Mutating a minibinder against Corynebacterium RusA

The starting design is a helical, 70-residue minibinder that sits against a helix and neighbouring strand of RusA, a crossover junction endodeoxyribonuclease from Corynebacterium. All structures and binding outcomes here are predictions from modelling, not measurements.

Target: MTAPTTTPLLDCFIPGVPATQGSKRHVGNGRLVEMDKKLPTWRETIRLICRTKYKGEPIDAPVFVSVTFYLDRPKRPKFDRPATPGDLDKYMRALGDGLTGVVLKDDARIVHWDARKEYAPDSHMTGAHVTVKNAA

Starting binder: QSEEVKEAKKFIKKNFSKEEIQELYDIFVEKADYELVMKKVKEKTGPKSEKPQRNQGVFFLALDSVIKNQ

Modelled complex:
């Protein structure tokens, strides 16, 4: 099943529509906004789900984070995997921010990422499968 | 609060009693059984439940919000 590694500190599925963080645009009046309008909802979902799955104090130690983002599949996808707009590192940034203060004391504690984008099997099965492990 | 979350809150308040909302929330928090929550929503509302099934994250945010405002 899993490799013979340590038991994860968190292993959960976060249901929802993943969004990216870190792309900004000017909207007038000197304001910057995130280009992905789904980001606030996605980040709140990460925090809510993680609070239901992780009850301890935020982890203040080096961690390894593994994630698969399951994205909505178009009717006629160009590729078998979602090599589409929405950069993987920006999905990772949204997740790291959502974990902070809930699972991790600081996303600076993440010393290793294992991340990928995949299509969800169905449109209602989009989300992110996340594991967090002690790095030591 | 997004328009999608506001719409999901309206859906929840319209279709479920206070007691039913608490039951759904208890399944969500205590059992963390998201599939069971959505199954019960579909059983209660039938075709109306398609919207929550498309974005379960929005539904759970709305459920949490409704409970915390009661």
């Amino acid at each position: 099943m899993t490799a013979p590694t340590t038991t994860p500190l968190l292993d959960c599925f976060i249901p929802g529509v993943p969004a990216t963080q870190g792309s900004k645009r000017h909207v007038g009046n000197g304001r910057l906004v995130e280009m992905d309008k789904k980001l606030p909802t996605w980040r709140e979902t990460i925090r809510l789900i993680c609070r239901t799955k992780y009850k301890g104090e935020p982890i203040d130690a080096p961690v390894f984070v593994s994630v698969t983002f399951y994205l909505d599949r178009p009717k006629r996808p160009k590729f078998d995997r979602p090599a589409t707009p929405g950069d993987l590192d920006k999905y990772m940034r949204a997740l790291g921010d959502g974990l902070t203060g809930v699972v991790l004391k600081d996303d600076a504690r993440i010393v290793h990422w294992d991340a990928r984008k995949e299509y969800a099997p169905d449109s209602h099965m989009t989300g992110a499968h996340v594991t967090v492990k002690n790095a030591a | 609060q997004s328009e999608e979350v506001k719409e999901a809150k309206k859906f929840i308040k319209k279709n479920f009693s206070k007691e039913e909302i608490q039951e759904l929330y208890d399944i969500f928090v205590e059992k963390a059984d998201y599939e069971l929550v959505m199954k019960k929503v579909k059983e209660k509302t039938g075709p109306k439940s398609e919207k929550p099934q498309r974005n379960q994250g929005v539904f759970f945010l709305a459920l949490d919000s409704v409970i915390k405002n009661q």

Binder Phe28, Leu61 and Asp64 gather around Leu48 on the target's helix, with Leu61 extending to target Glu44 and Thr45. Binder Tyr34 and Phe60 meet target Pro15 on the strand, and binder Ala32 rests against target Lys53. Each round is compared with the reference, meaning the best design so far.

1. Binder phenylalanine 28 to leucine changes a helix 2 residue that covers target Leu48, Ile49 and Thr52. The mutation is predicted to diminish binding sharply and is dropped. Leu28 only grazes target Ile49, so the smaller side chain probably leaves this largely hydrophobic patch poorly covered.

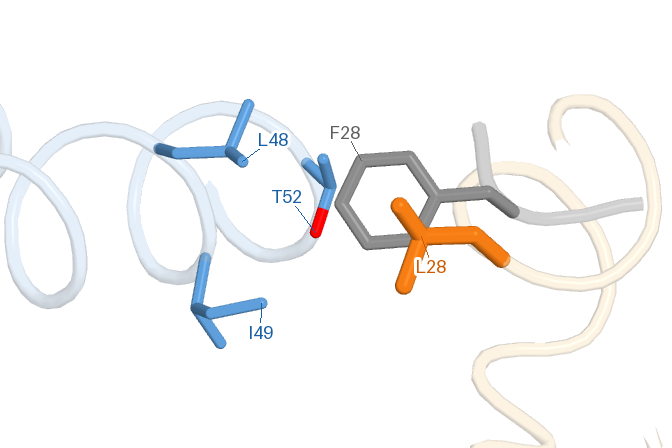
Phenylalanine 28 to leucine beside target Leu48, Ile49 and Thr52, with the old side chain gray, the new one orange and target residues blue. In every panel, a dashed line is a polar contact in that particular model; the text counts only contacts that most of the models share.

2. In helix 3, binder tyrosine 34 to aspartate replaces a ring that touches target Pro15, Ile49 and Lys53 and hydrogen bonds to Thr52. The variant is a better predicted binder and becomes the reference. Asp34 forms a salt bridge with target Lys53, which also gains a hydrogen bond to the backbone of binder Ala32. A short polar group seems to suit the lysine's surroundings better than a bulky ring.

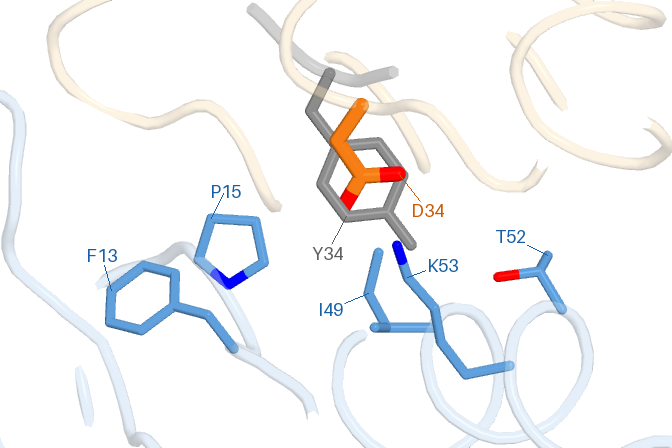
Tyrosine 34 to aspartate, with target Phe13, Pro15, Ile49, Thr52 and Lys53.

3. Binder phenylalanine 28 to leucine returns, now alongside Asp34, with the ring still lying across target Leu48, Ile49 and Thr52. It is computed to be strongly unfavorable, and Phe28 stays. Leu28 just brushes target Thr52. Binder Phe60 picks up target Ile49, apparently too little to make up for the lost packing.

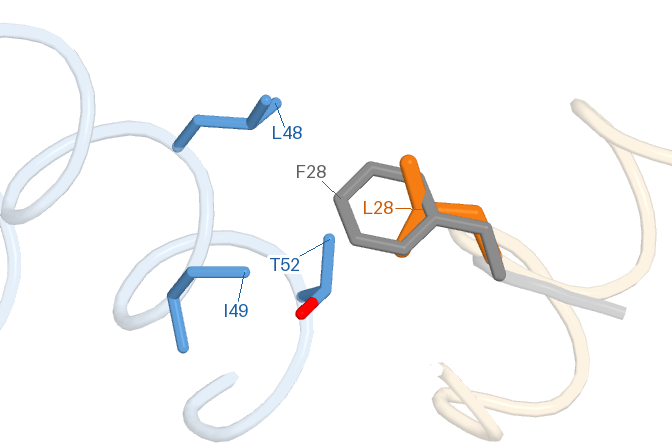
Phenylalanine 28 to leucine in the Asp34 design, near target Leu48, Ile49 and Thr52.

4. Binder alanine 32 to leucine enlarges a loop residue that leans on target Lys53 and hydrogen bonds to it through the backbone. This is a poorer predicted binder and is set aside. Leu32 keeps the hydrogen bond, but its side chain meets target Thr52 instead of Lys53. The loop may fit best with a small residue here.

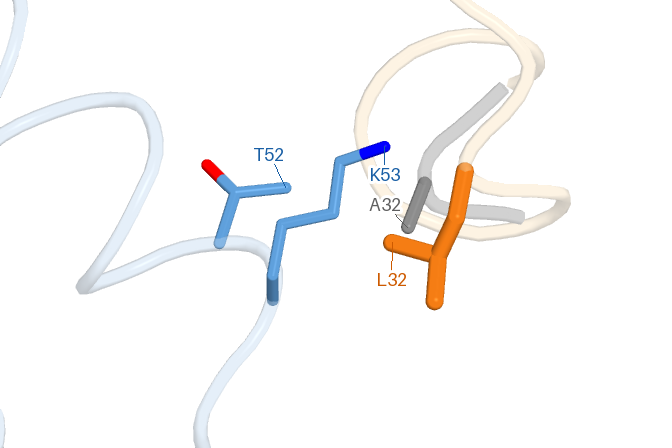
Alanine 32 to leucine, next to target Thr52 and Lys53.

5. Two binder mutations come together: phenylalanine 28 to leucine, over target Leu48, Ile49 and Thr52, and phenylalanine 60 to leucine, in helix 5 against target Pro15. The pair is predicted to boost binding, and both enter the reference. The binder shifts, with Leu60 taking over target Leu48 and Ile49 while Leu28 skims Pro15. Binder Val29 gains target Ile49, Thr52 and a backbone hydrogen bond to Lys53, which loses its bonds to binder Ala32 and Asp34. Since Leu28 alone is unfavorable, Leu60 probably compensates by covering the vacated patch, though it is never tested by itself.

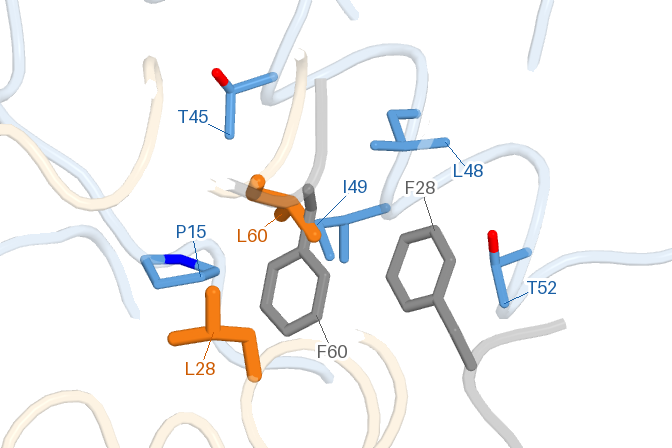
Phenylalanines 28 and 60 to leucine, with target Pro15, Thr45, Leu48, Ile49 and Thr52.

6. Binder glutamine 53 to methionine alters a helix 4 residue with no consistent hold on the target. Predicted binding is essentially unchanged, so Gln53 remains. Met53 finds no lasting partner either. The pose moves, trading binder Val29's contacts for renewed bonds from binder Ala32 and Asp34 to target Lys53, which may be a roughly even exchange.

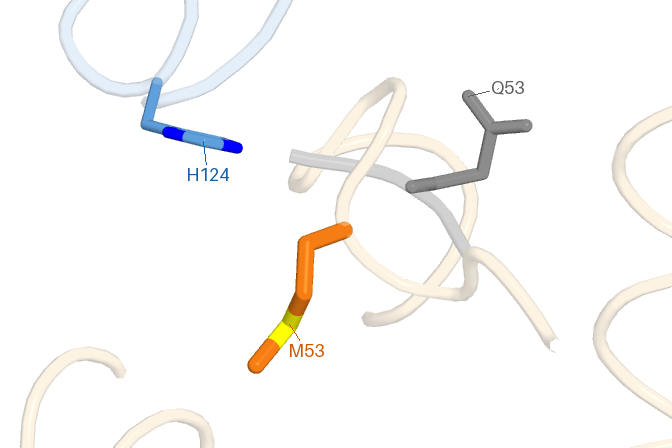
Glutamine 53 to methionine near target His124, with the old binder laid onto the new pose.

7. Binder glutamate 30 to phenylalanine, in helix 2, is paired with leucine 60 to glutamine. Glu30 has a salt bridge to target Lys53, and Leu60 sits against target Leu48 and Ile49. The variant is a far poorer predicted binder and is discarded. It has no reliable modelled placement, so new contacts cannot be read. Losing the charge pair or putting a polar amide on the hydrophobic patch could each be responsible.

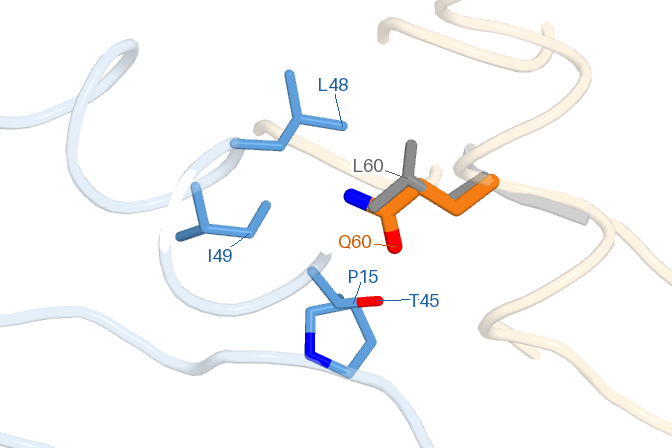
Leucine 60 to glutamine, with the variant laid onto the earlier pose by target Pro15, Thr45, Leu48 and Ile49.

8. Binder proline 52 to tyrosine changes a helix 4 position that makes no regular contact with the target. The mutation is computed to be favorable and joins the reference. Tyr52 makes no regular contact either, but the binder resettles. Its Glu4 forms a salt bridge with target Lys38, and its Ala32 nestles against target Thr52 and Lys53, while Val29 gives up its earlier hold. The benefit looks indirect, perhaps because replacing proline changes how helix 4 forms or packs.

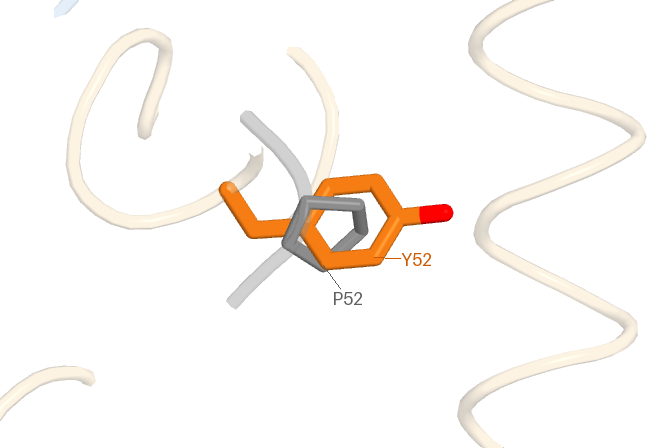
Proline 52 to tyrosine, with the old binder laid onto the new pose and no target residue close enough to draw.

9. Binder alanine 32 to glycine comes with glutamine 53 to glutamate. In the current pose, Ala32 touches target Thr52 and Lys53, and Gln53 lies against target His124 in a loop. Together they are predicted to diminish binding, and neither is kept. Gly32 offers only a backbone hydrogen bond to target Lys53, and Glu53 hardly reaches His124. Binder Glu50 also loses its hydrogen bond to that histidine, although binder Val29's backbone gains one to target Lys55. Thinner packing at either site could explain the result.

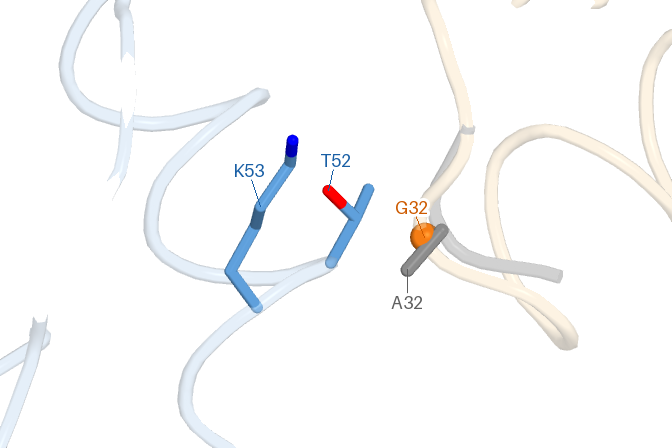
Alanine 32 to glycine, beside target Thr52 and Lys53.

10. Next are binder valine 29 to isoleucine, in helix 2, and glutamine 53 to histidine. Val29 lightly touches target Thr52 and Lys55, while Gln53 contacts target His124. The combination is computed to be heavily unfavorable, so the reference stands. In a shifted pose, Ile29 gains target Ile49, Thr52 and a backbone hydrogen bond to Lys53, but binder His53 is disengaged. Binder Ala32 moves off to target Phe13, and binder Glu35 approaches the like-charged target Asp122. The rearrangement probably costs more than it gains, and either mutation could drive it.

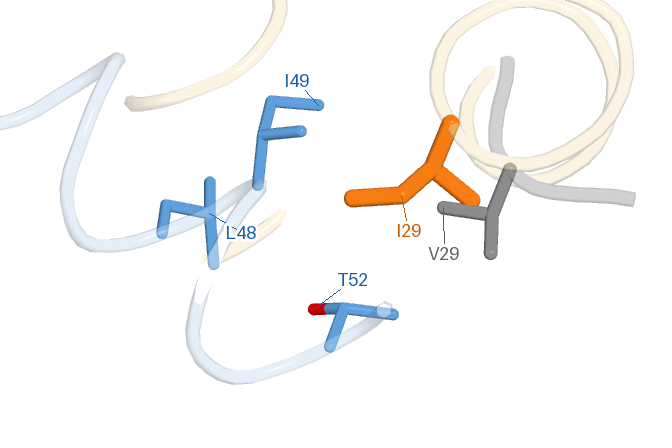
Valine 29 to isoleucine near target Leu48, Ile49 and Thr52, with the old binder laid onto the new pose.

11. Binder leucine 28 to tyrosine is combined with aspartate 64 to proline, in helix 5. Leu28 is in faint contact with target Leu48, Ile49 and Thr52, and Asp64 rests on Leu48. The result is a much poorer predicted binder and goes no further. The model cannot place it with any certainty. Proline may distort helix 5, or tyrosine may crowd the repacked interface.

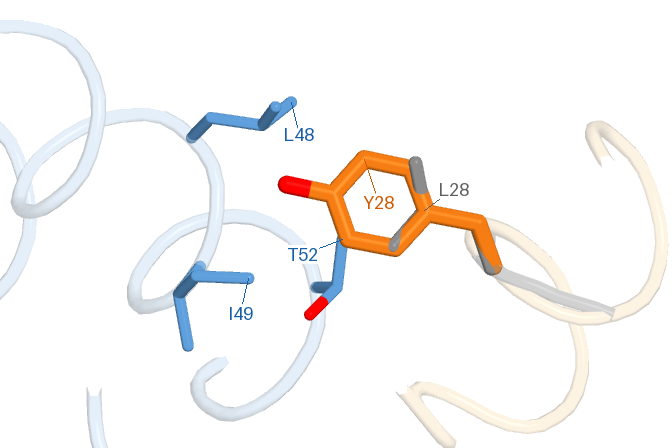
Leucine 28 to tyrosine, with the variant laid onto the earlier pose by target Leu48, Ile49 and Thr52.

12. Binder aspartate 34 to asparagine neutralizes a residue that now touches target Pro15 and Ile49 and has a salt bridge to Lys53. The change is computed to be about neutral, and Asp34 is retained. Asn34 keeps the packing without the salt bridge, while binder Ala32 swaps its packing against target Lys53 for a backbone hydrogen bond. The charge therefore seems dispensable if the side chain stays small and polar.

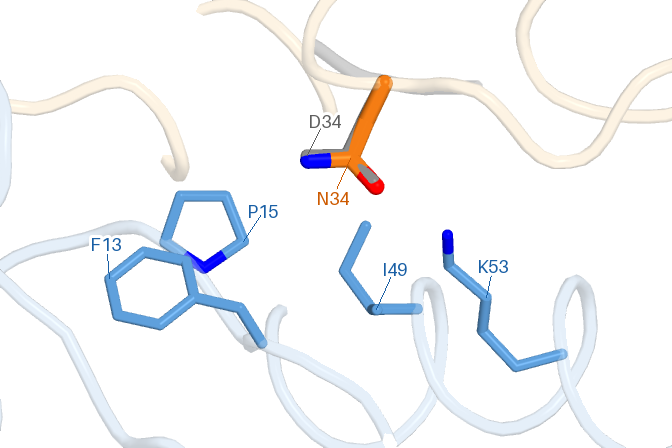
Aspartate 34 to asparagine, among target Phe13, Pro15, Ile49 and Lys53.

13. Binder aspartate 34 to leucine puts a nonpolar group at the same junction of target Pro15, Ile49 and Lys53. This is predicted to diminish binding greatly and is not adopted. Leu34 still meets target Pro15 and Ile49, and new hydrogen bonds appear elsewhere. However, binder Asn55 leaves target Val17, and binder Gln56 loses its bond to the backbone of target His124. Asparagine also lacks the salt bridge, so lost polarity or added bulk is the likelier cause.

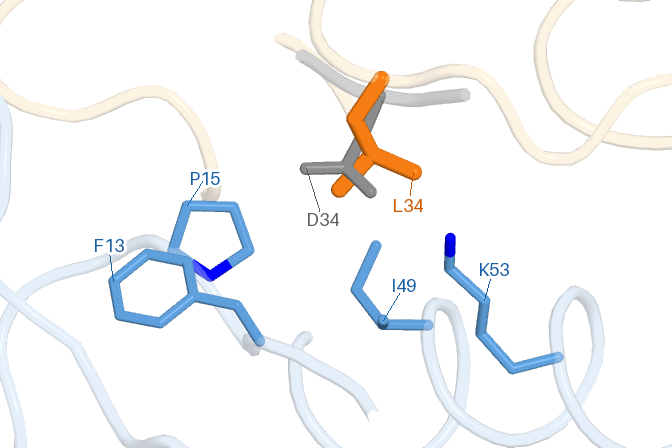
Aspartate 34 to leucine, with target Phe13, Pro15, Ile49 and Lys53.

14. Binder lysine 42 to tryptophan, in helix 3, accompanies glutamate 50 to proline, in helix 4. Lys42 only grazes target His124, whereas Glu50 lies against it and hydrogen bonds to it. The pair is computed to be unfavorable and is left behind. Trp42 reaches the histidine, but Pro50 loses hold and the pose shifts. Binder Ala32 moves to target Phe13 and Pro15, and binder Glu30 pairs with target Lys53 as Glu4 parts from target Lys38. The new ring may not repay these disruptions, though the two mutations cannot be separated.

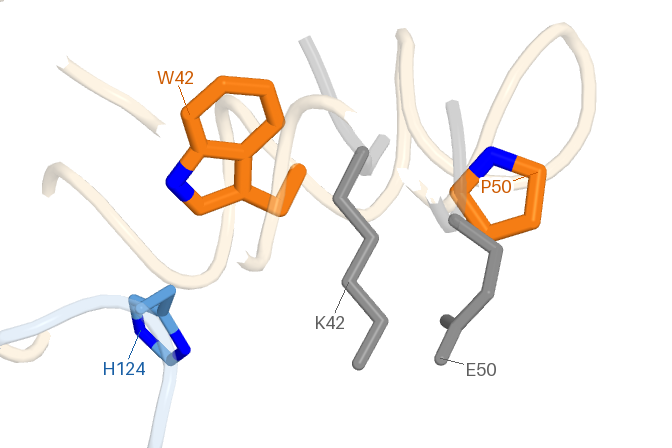
Lysine 42 to tryptophan and glutamate 50 to proline around target His124, with the old binder laid onto the new pose.

15. Binder arginine 54 to lysine alters a helix 4 residue that skims target Val17, Ser123, His124 and Thr126. The variant is a comparable predicted binder, and Arg54 stays. Lys54 settles against target Ser123. Either long, positive side chain seems acceptable at this loosely engaged edge.

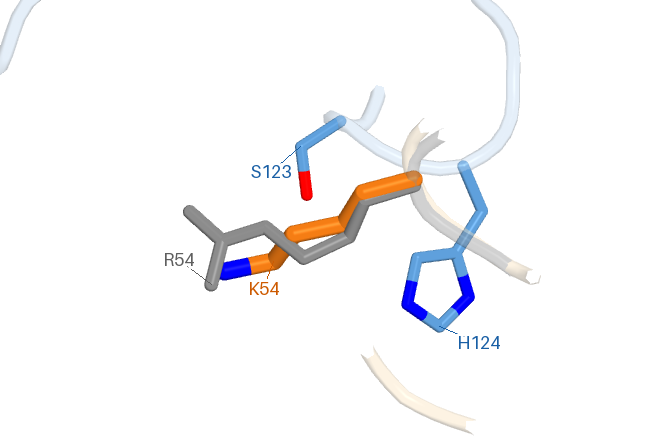
Arginine 54 to lysine, near target Ser123 and His124.

16. In helix 5, binder glutamine 56 to lysine replaces a residue that touches target Pro15 and hydrogen bonds to the backbone of His124. Predicted binding holds about level, leaving the reference as it is. Lys56 preserves both interactions, probably because it too has an aliphatic stem ending in a hydrogen bond donor.

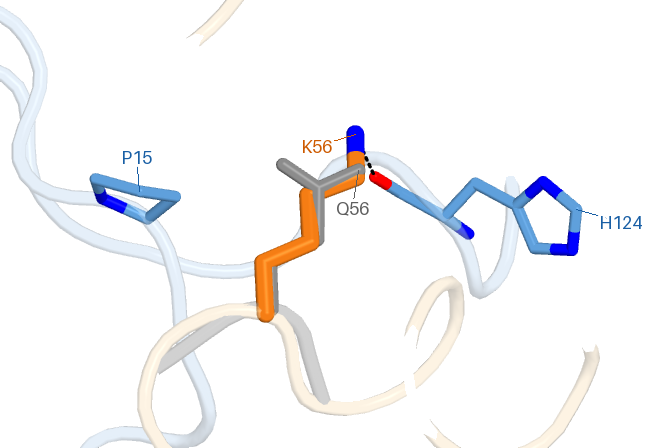
Glutamine 56 to lysine, with target Pro15 and His124.

17. Binder serine 2 to glutamate, near the N-terminus, is tried with aspartate 64 to arginine. Ser2 brushes target Thr41, and Asp64 leans on target Leu48. This is a far poorer predicted binder, and both mutations are dropped. Glu2 finds no stable partner, while Arg64 forms a salt bridge with target Glu44. The binder loses its links from Glu4 to target Lys38, Asp34 to target Pro15, and Gln56 to the target His124 backbone. Those losses plausibly outweigh the new charge pair, whichever mutation causes them.

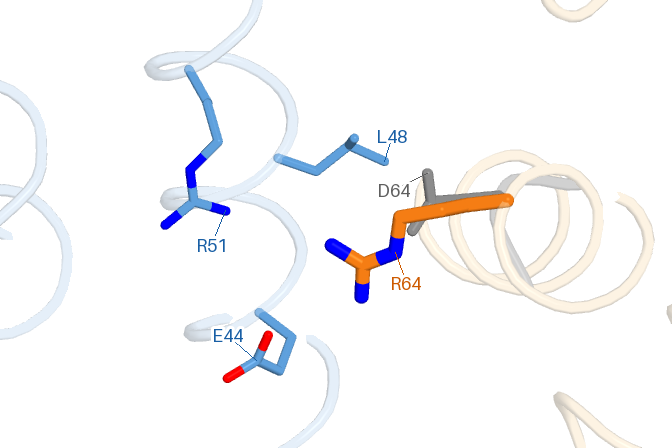
Aspartate 64 to arginine, beside target Glu44, Leu48 and Arg51.

18. Binder glutamine 53 to tyrosine puts an aromatic ring where the amide meets target His124. It is predicted to diminish binding steeply, so Gln53 is kept. Tyr53 holds no contact, and the binder shifts. Its Val29 returns to target Thr52 and Lys53 and its Asp34 reaches target His124, but its Glu4 and Ala32 lose their contacts. The ring probably does not fit this pose, whereas methionine was tolerated in an earlier one where the position was unengaged.

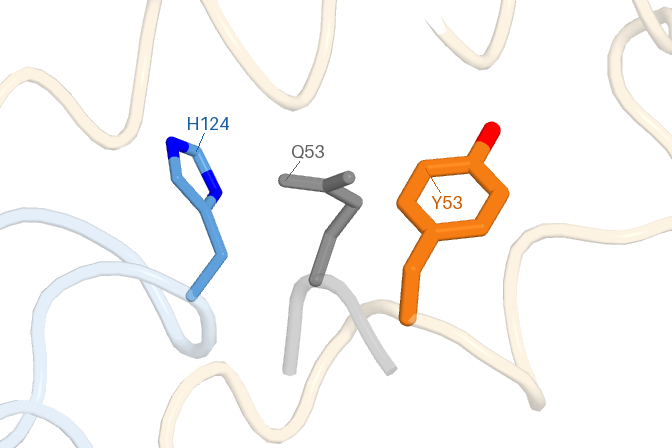
Glutamine 53 to tyrosine near target His124, with the old binder laid onto the new pose.

The best design overall comes from round 8 and carries Leu28, Asp34, Tyr52 and Leu60. It is a far better predicted binder than the start, with a confidently modelled interface.

Final binder: QSEEVKEAKKFIKKNFSKEEIQELYDILVEKADDELVMKKVKEKTGPKSEKYQRNQGVFLLALDSVIKNQ

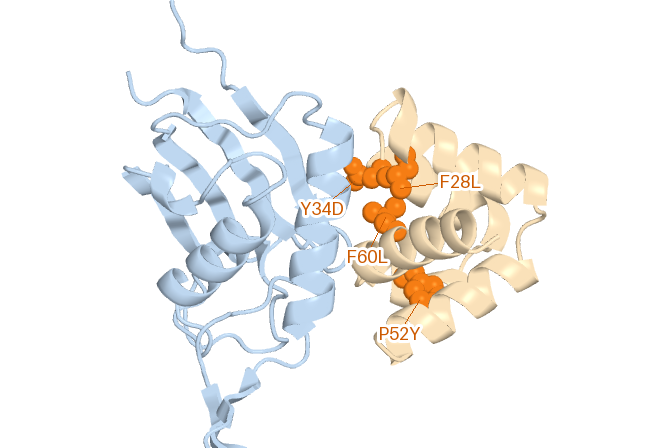
The final complex, with the target pale blue, the binder pale orange and side chains that differ from the start as orange spheres.

On the target's helix, the predictions favor hydrophobic cover around Leu48 and Ile49. Binder Leu61 spans target Thr41, Glu44, Thr45 and Leu48, with binder Asp64 also against Leu48. Treat binder positions 28 and 60 as a pair, since leucine at 28 is favored only with leucine at 60. Near target Lys53, the preference is for alanine at binder 32 and a small polar residue, aspartate or asparagine, at 34.

Around target His124, the favored arrangement uses binder Glu50, Gln53 and a long hydrogen bond donor at 56, with binder Asn55 against target Val17. Binder Glu4 adds a salt bridge to target Lys38, and tyrosine is preferred to proline at binder 52 despite making no steady contact. Binder Lys68 sits near the like-charged target Arg51, an untested place for improvement.

The predictions argue against leucine at binder 32 or 34 and tyrosine at 53. Proline at 50 or 64, glutamine at 60 and arginine at 64 are also suspect, though each is seen only with a second mutation. Above all, they favor keeping the whole contact network over gaining one attractive contact at its expense.